# A minibinder against a polyketide cyclase

A phenylalanine on a loop of the polyketide cyclase from Ectothiorhodospiraceae presents its ring to a 64-residue helical minibinder. Around it lies a site built from loops, strands and helical segments.

Target sequence: MVKTSATAMIRRPTPVVFSFVVDDFVHNYPRWSPEVKSLKPLSEGPLVKGWRGRQMRVDQGRRTTTDFEVVALEPHEHIGFQGVKDPYYIDFWFTAEGDGITRLTFRFELGQLGLAFRPFEKLITHAVQTGVDRVARNLKQLVESETPDPARAPSGEQ

Starting binder: SGGENMLALRKTVRTALRNLLAELRASPGNSPEKREMIALTKAAIRLINKLIAEEEERQRRINQ

Predicted structure:
Amino acid sequence: MVKTSATAMIRRPTPVVFSFVVDDFVHNYPRWSPEVKSLKPLSEGPLVKGWRGRQMRVDQGRRTTTDFEVVALEPHEHIGFQGVKDPYYIDFWFTAEGDGITRLTFRFELGQLGLAFRPFEKLITHAVQTGVDRVARNLKQLVESETPDPARAPSGEQ
Amino acid sequence: SGGENMLALRKTVRTALRNLLAELRASPGNSPEKREMIALTKAAIRLINKLIAEEEERQRRINQ
């Protein structure tokens, strides 16, 4: 069992961060995870519990296609994904820290890889953690560069 | 649960290991710790390549 997580402090309110990750998921997922070369909704409409997507990844010129499902959704707080045929689990938690800052927690878990990998389990966890850290950094950079900063923007409305 | 569930997972791990190997090779210095990590990462990639190939062969035989 490989369990990894990373946290990013994003200078945007939780509704903004949640909208980027969840409401615009199909557009944005390949941007924070560039190994994903294409993403196709298998369900109509917005992400809700039970929504399914199909992602294609390329590794050494070979395509791998996997399906995944939204298994948890709490608006502005949490979204969870699970592989349909593959034992992996992804979670995003969105915690308001005040002052227009969101703490984004990204968790990635893999099921058992098999006994042959026991000598490499620590190395594999480290390699996967490095990727998880990159996702958190990519998300912070993308959200902060592509969404309005309410701390800097003048408000004409109340 | 079975062997077909493991193939995409193993390919995801292989990508993570390849990324780690590339970062180690690009980092400055040549400490004994760095050399050991490179060797270990290469060994893990060889193992996962073998197991991916074996599972792909098994799935071909089942699907015939």
């Amino acid at each position: 069992m490989v369990k990894t997580s990373a946290t990013a402090m994003i200078r945007r309110p939780t509704p903004v961060v949640f909208s980027f990750v969840v409401d615009d998921f199909v557009h944005n997922y390949p941007r924070w995870s560039p190994e994903v070369k294409s993403l196709k909704p298998l369900s109509e409409g917005p992400l809700v519990k039970g929504w399914r997507g199909r992602q294609m990844r390329v590794d050494q010129g070979r395509r791998t296609t996997t399906d995944f499902e939204v298994v948890a959704l709490e608006p502005h707080e949490h979204i969870g994904f699970q592989g349909v045929k593959d034992p992996y689990y992804i979670d995003f938690w969105f915690t308001a820290e005040g002052d227009g800052i969101t703490r984004l927690t990204f968790r990635f878990e893999l099921g058992q890889l098999g006994l042959a990998f026991r000598p490499f389990e620590k190395l594999i966890t480290h390699a996967v953690q490095t990727g998880v850290d990159r996702v958190a950094r990519n998300l912070k950079q993308l959200v902060e560069s592509e969404t309005p900063d309410p701390a800097r923007a003048p408000s004409g409305e109340q | 649960s079975g062997g077909e569930n493991m193939l995409a997972l193993r390919k995801t791990v292989r990508t993570a290991l390849r990324n780690l190997l590339a970062e180690l090779r690009a980092s400055p210095g040549n400490s004994p710790e760095k050399r050991e990590m490179i060797a270990l990462t290469k060994a893990a990639i060889r193992l996962i390549n073998k197991l991916i190939a074996e599972e792909e062969e098994r799935q071909r035989r089942i699907n015939q």

That ring is the target's Phe120. Every structure and outcome here comes from computational prediction of the interface, not from measurement. All swaps are in the binder, and each variant is compared with the parent sequence, meaning the best design so far.

## The target's loops and polar patch

If we introduce leucine 9 to phenylalanine and alanine 44 to valine, should we expect improvement? Leu9, on the binder's first helix, touches target Pro87, Leu110 and Leu113. Ala44, on the second, touches target Phe120.

No, expect a decline. Phe9 loses target Leu113, Val44 adds target Leu123, and the binder's Met6, Met37 and Ala43 lose contacts. The extra bulk may disturb how the helices sit, though neither swap can be blamed alone.

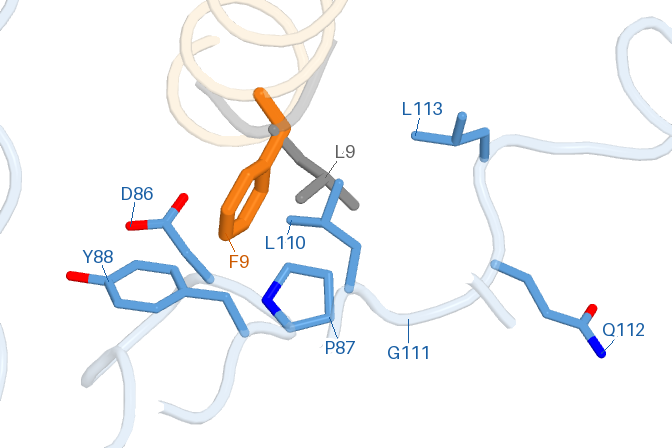
Leucine 9 to phenylalanine, with the old side chain gray, the new one orange, and target residues including Pro87, Leu110 and Leu113 blue. Each close-up shows one of several predicted models, with close polar atoms joined by dashes; some don't hold up in repeat predictions, and the text doesn't count them.

True or false: arginine 18 to serine weakens predicted binding? This first-helix arginine forms a salt bridge with target Asp59 and a hydrogen bond with target Gln60.

False; predicted binding improves, and this variant becomes the parent sequence. Ser18 rests against target Gln60 and hydrogen-bonds to target Arg62. The binder's Thr12 and Thr15 gain contacts, while its Arg14 gives up a salt bridge to target Asp59 and lies against Arg62. A small, neutral side chain may fit better beside that positively charged target residue.

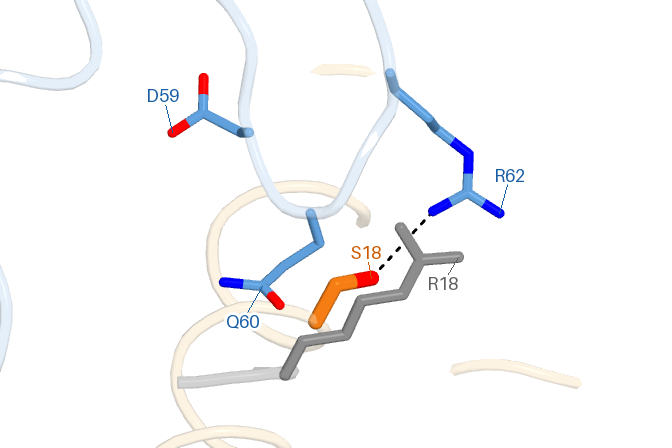
Arginine 18 to serine, beside target Asp59, Gln60 and Arg62.

Can I order leucine 40 to tyrosine without worrying about losing binding? Leu40, on the second helix, lies against target Phe120 and Leu123.

Yes, binding is predicted to hold steady. Tyr40 keeps both contacts and hydrogen-bonds to the backbone of target Pro119, perhaps merely replacing a bond to water. The parent sequence stays as it is.

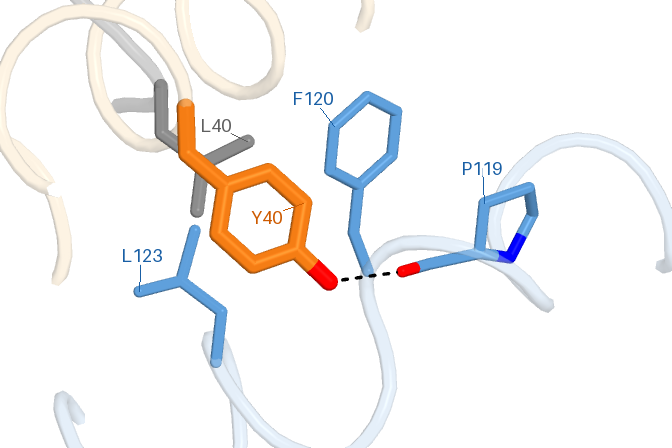
Leucine 40 to tyrosine, beside target Pro119, Phe120 and Leu123.

What is the verdict on leucine 47 to phenylalanine: tighter, looser or the same? Leu47, on the second helix, touches target Phe117 and Phe120.

About the same, by prediction, so leucine stays. Phe47 keeps target Phe120 and trades Phe117 for Ala116, apparently an even exchange of nonpolar contacts.

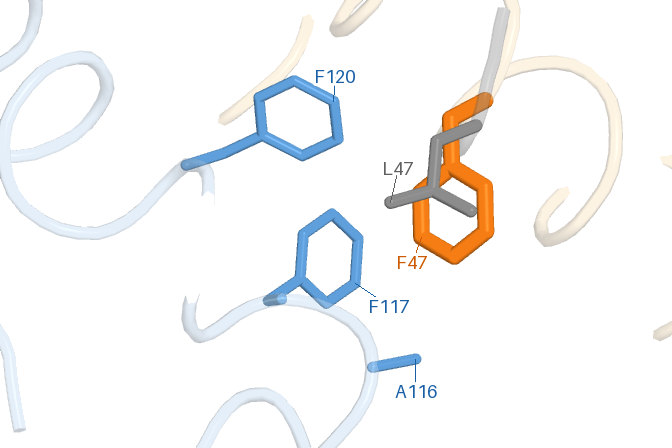
Leucine 47 to phenylalanine, beside target Ala116, Phe117 and Phe120.

Should we expect arginine 14 to histidine to improve the binder? Arg14, on the first helix, lies against target Arg62 despite their shared charge.

No, expect a decline. His14 touches and hydrogen-bonds to target Arg62, but the binder's Ser18 loses its own bond to that residue. This loss may outweigh any relief from charge repulsion.

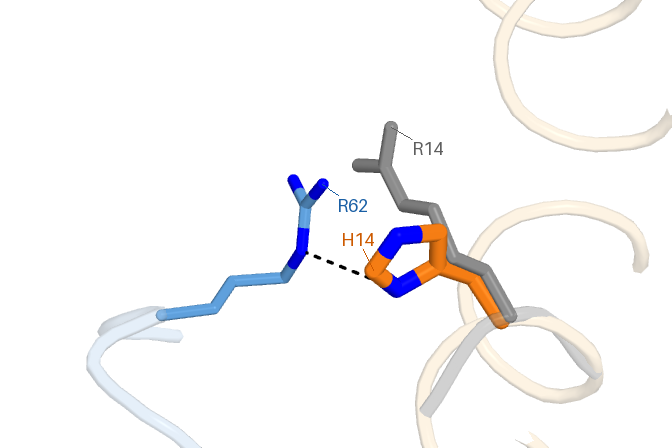
Arginine 14 to histidine, beside target Arg62.

## Around target Pro87, Phe117 and Phe120

True or false: asparagine 5 to valine, together with leucine 40 to tyrosine, lowers predicted binding? Asn5, early in the first helix, only grazes target Lys85 and Pro87. Leu40 touches target Phe120 and Leu123.

False; the variant is predicted to bind better, and both swaps enter the parent sequence. Val5 settles against target Pro87, and Tyr40 again bonds to the backbone of target Pro119. Since tyrosine alone makes little difference, the gain probably comes from valine, whose nonpolar side chain suits the proline ring.

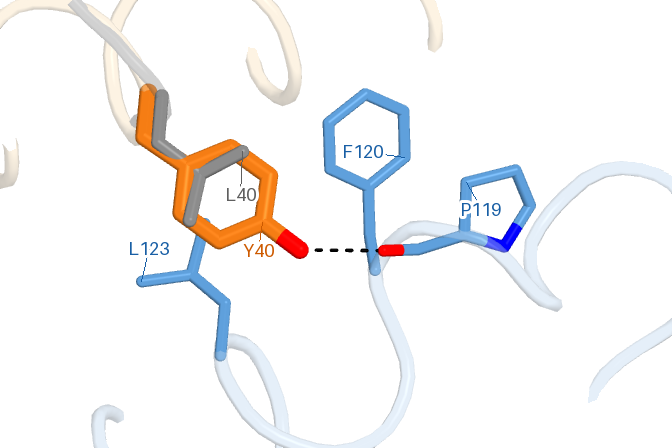
Leucine 40 to tyrosine, with target Pro119, Phe120 and Leu123.

Can I order isoleucine 48 to alanine without losing binding? Ile48, on the second helix, touches target Phe117.

Yes, binding is expected to improve, and Ala48 is carried forward. It still touches target Phe117, which the binder's Val13 now reaches too, while Leu51 gains target Ala116. The smaller side chain seems to let the target loop nestle between the helices.

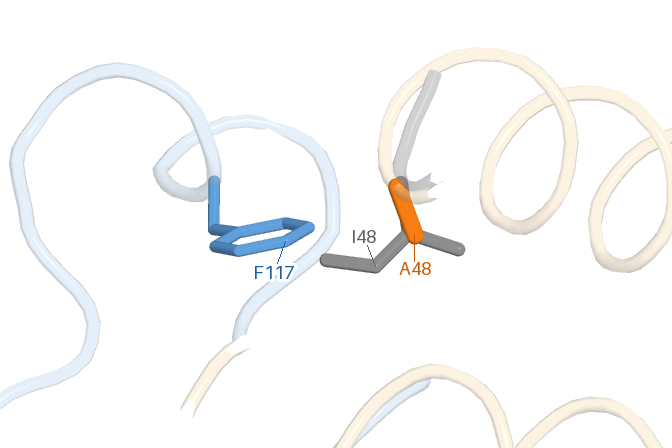
Isoleucine 48 to alanine, beside target Phe117.

Is binding tighter, looser or the same with arginine 14 to lysine and leucine 51 to tyrosine? Arg14 adjoins target Arg62, and Leu51, on the second helix, touches target Ala116 and Phe117.

Much looser, by prediction. Lys14 stays beside target Arg62, but the binder's Ser18 loses its hydrogen bond there. Tyr51 keeps only target Ala116, and Val13 also loses target Phe117. Both the polar patch and the loop are disturbed, so either swap could be responsible.

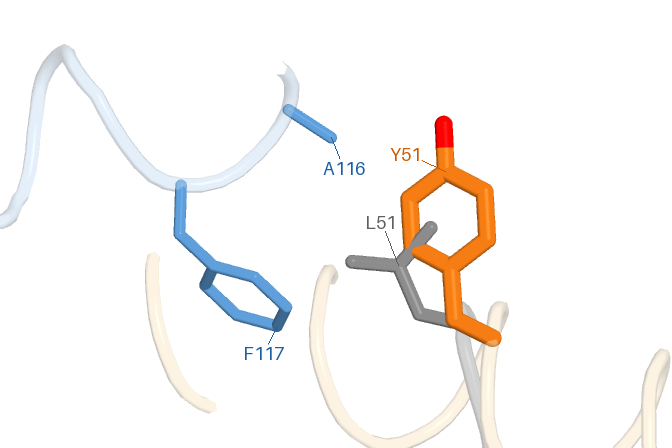
Leucine 51 to tyrosine, beside target Ala116 and Phe117.

If we introduce alanine 44 to tyrosine, should the binder improve? Ala44 sits against target Phe120.

No, expect a steep decline. Tyr44 touches target Phe120 and Leu123, but the binder's Tyr40 loses both, along with its hydrogen bond. The new ring appears to crowd out its neighbor.

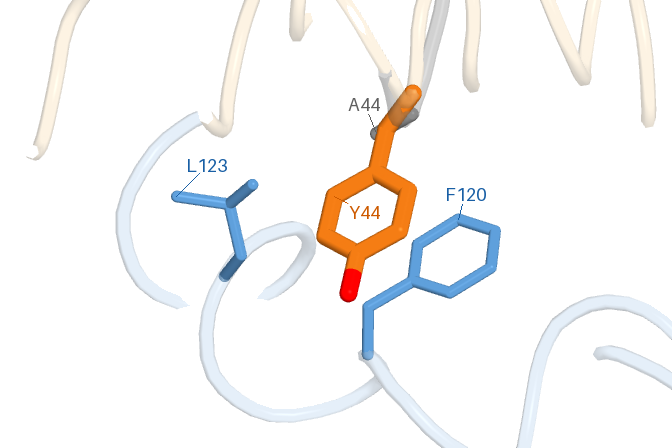
Alanine 44 to tyrosine, beside target Phe120 and Leu123.

## The target's helical face and its surroundings

True or false: glutamate 23 to alanine weakens predicted binding? Glu23, on the first helix, forms a salt bridge with target Arg134.

False; the variant is predicted to bind about as well, although Ala23 makes no consistent target contact. The bridge may add little because pairing charges costs them some hydration. The parent sequence keeps glutamate.

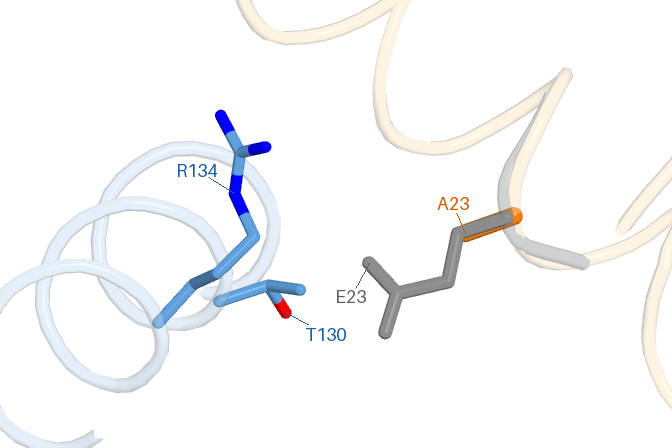
Glutamate 23 to alanine, near target Thr130 and Arg134.

Can I order arginine 14 to glutamate with alanine 44 to methionine and keep binding? The old residues touch target Arg62 and Phe120, respectively.

No, predicted binding drops sharply. The variant cannot be placed reliably on the target, so contacts offer no explanation. Crowding at position 44 would fit the earlier variants, but the glutamate may also contribute.

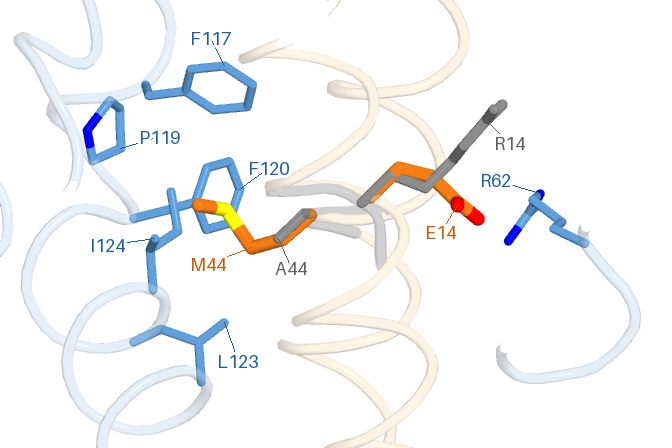
Alanine 44 to methionine and arginine 14 to glutamate, laid onto the parent's pose near target Arg62, Phe120 and Leu123.

What is the verdict on valine 13 to glycine: tighter, looser or the same? Val13, on the first helix, touches target Phe117 and Ile124.

Far looser, as modelled. Gly13 only brushes target Ile124, and a new contact between Leu9 and target Gly111 does not compensate. Glycine probably leaves a hole in the nonpolar interface and may also destabilize the helix.

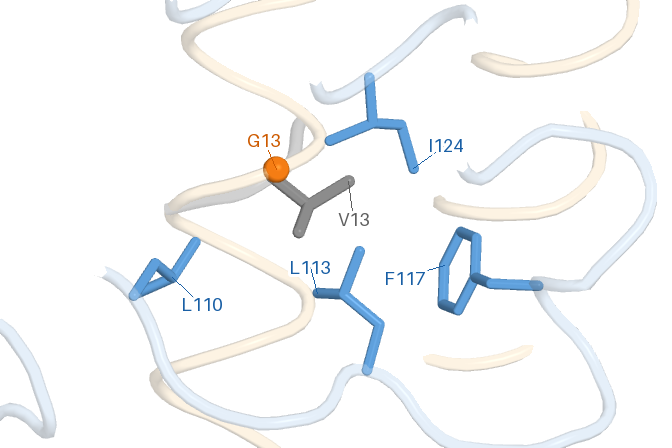
Valine 13 to glycine, among target Leu110, Leu113, Phe117 and Ile124.

Should we expect a gain from leucine 9 to threonine with alanine 16 to valine? Leu9 touches target Pro87, Leu110 and Leu113, while Ala16, farther along the first helix, touches target Ala127.

No, expect no meaningful change, and neither swap is kept. Thr9 retains only target Leu113, while Val16 adds target Val128. The loss and gain may cancel, or both may be minor.

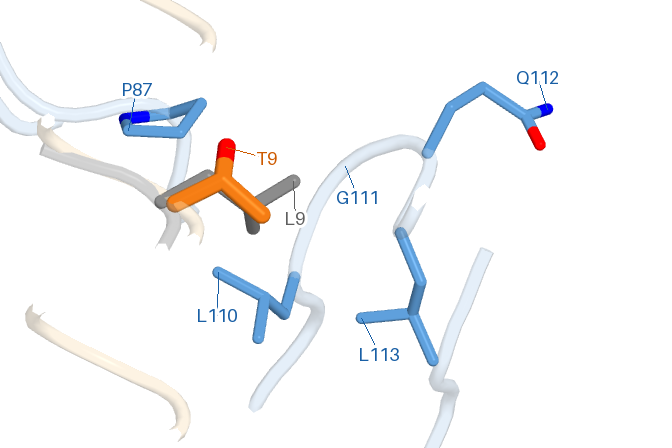
Leucine 9 to threonine, near target Pro87, Leu110 and Leu113.

## The target's aromatic loop

True or false: alanine 48 to methionine lowers predicted binding? Ala48 rests on target Phe117.

True, it is predicted to bind less well. Met48 still touches that ring, but the binder's Leu47 loses it, and Leu51 loses target Ala116. As with isoleucine, a larger side chain here seems to hold the loop away.

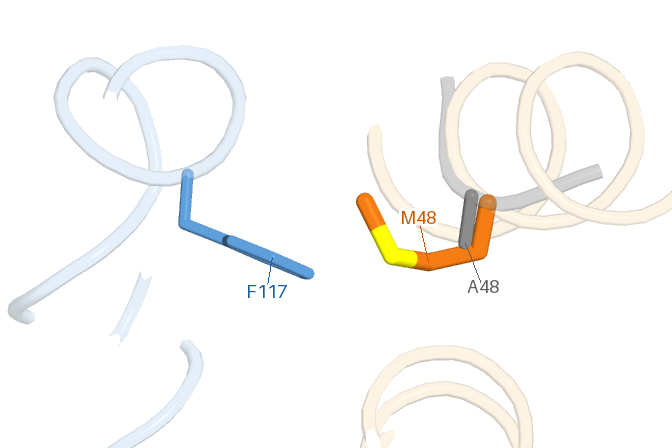
Alanine 48 to methionine, beside target Phe117.

Can I order arginine 10 to leucine with asparagine 49 to lysine without risking binding? Arg10, on the first helix, lies against target Phe117. Asn49, on the second, scarcely reaches target Arg62.

No, a large drop is predicted, and the modelled complex is too uncertain to read. Losing an arginine beside an aromatic ring could matter, as could adding positive charge near target Arg62, but both ideas are conjecture.

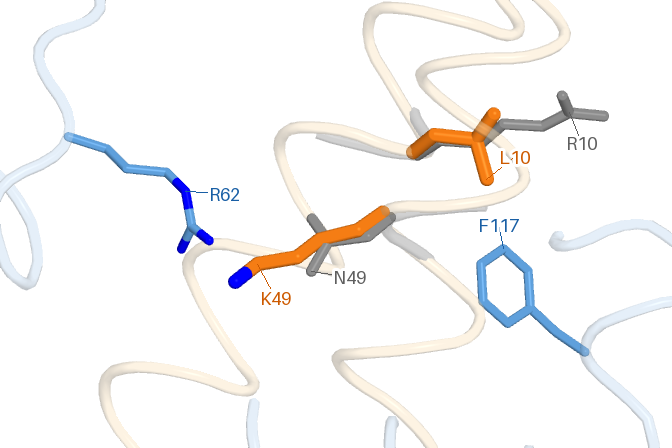
Arginine 10 to leucine and asparagine 49 to lysine, laid onto the parent's pose near target Arg62 and Phe117.

Is binding tighter, looser or the same with arginine 10 to asparagine and alanine 48 to proline? Both old residues touch target Phe117.

Looser, by prediction. Both replacements keep that contact and Leu47 gains target Ala116, but Leu51 loses Ala116 and Ala43 loses target Phe120. Proline may distort the second helix, though its effect cannot be separated from the asparagine's.

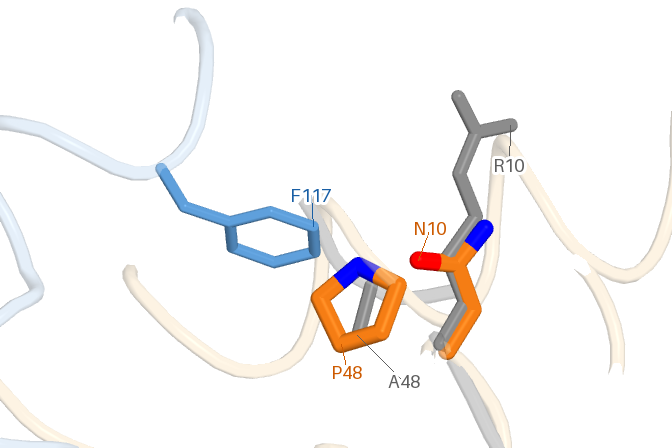
Arginine 10 to asparagine and alanine 48 to proline, beside target Phe117.

If we introduce tyrosine 40 to leucine, should we expect improvement? Tyr40 touches target Phe120 and Leu123 and bonds to the backbone of target Pro119.

No, expect little change, so tyrosine stays. Leu40 loses the hydrogen bond but keeps both nonpolar contacts, which again suggests that the bond adds little.

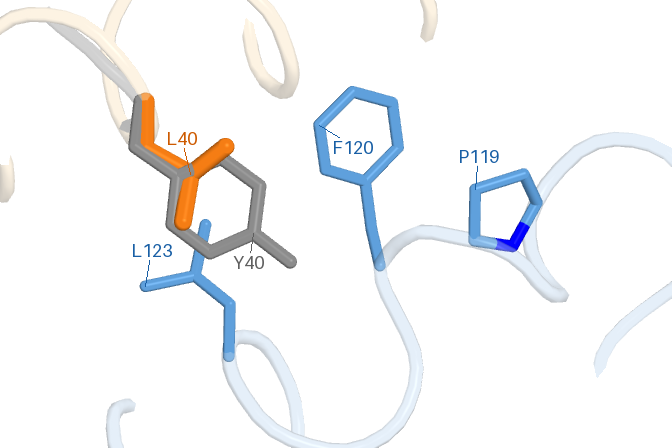
Tyrosine 40 to leucine, beside target Pro119, Phe120 and Leu123.

## The whole interface

The best design carries asparagine 5 to valine, arginine 18 to serine, leucine 40 to tyrosine and isoleucine 48 to alanine. It is predicted to bind far better than the starting binder.

Final sequence: SGGEVMLALRKTVRTALSNLLAELRASPGNSPEKREMIAYTKAAIRLANKLIAEEEERQRRINQ

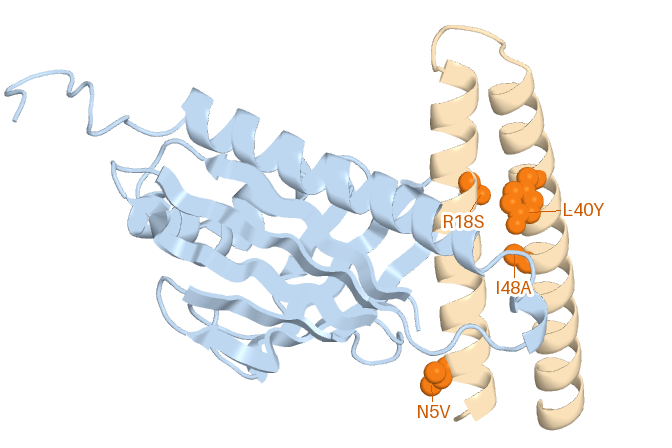
The final complex, with the target pale blue, the binder pale orange, and side chains that differ from the start as orange spheres.

On the binder's first helix, the predictions favor a nonpolar face, with valine at 5 against target Pro87 and valine rather than glycine at 13 against target Phe117 and Ile124. Leu9, Leu17 and Leu20 extend that face. At the polar patch, they favor a small hydrogen-bonding serine at 18, and arginine over histidine at 14. Keeping Arg10 looks prudent, although it is never changed alone.

On the second helix, they favor small alanines at 44 and 48, which appear to leave room for target Phe120 and Phe117. Larger hydrophobic side chains surround those rings: leucine or tyrosine at 40, leucine or phenylalanine at 47, and leucine at 51. The salt bridge at 23 and the hydrogen bond at 40 each look optional. The predictions argue against hollowing out position 13, and against bulk at 44 or 48 that costs neighboring residues their contacts.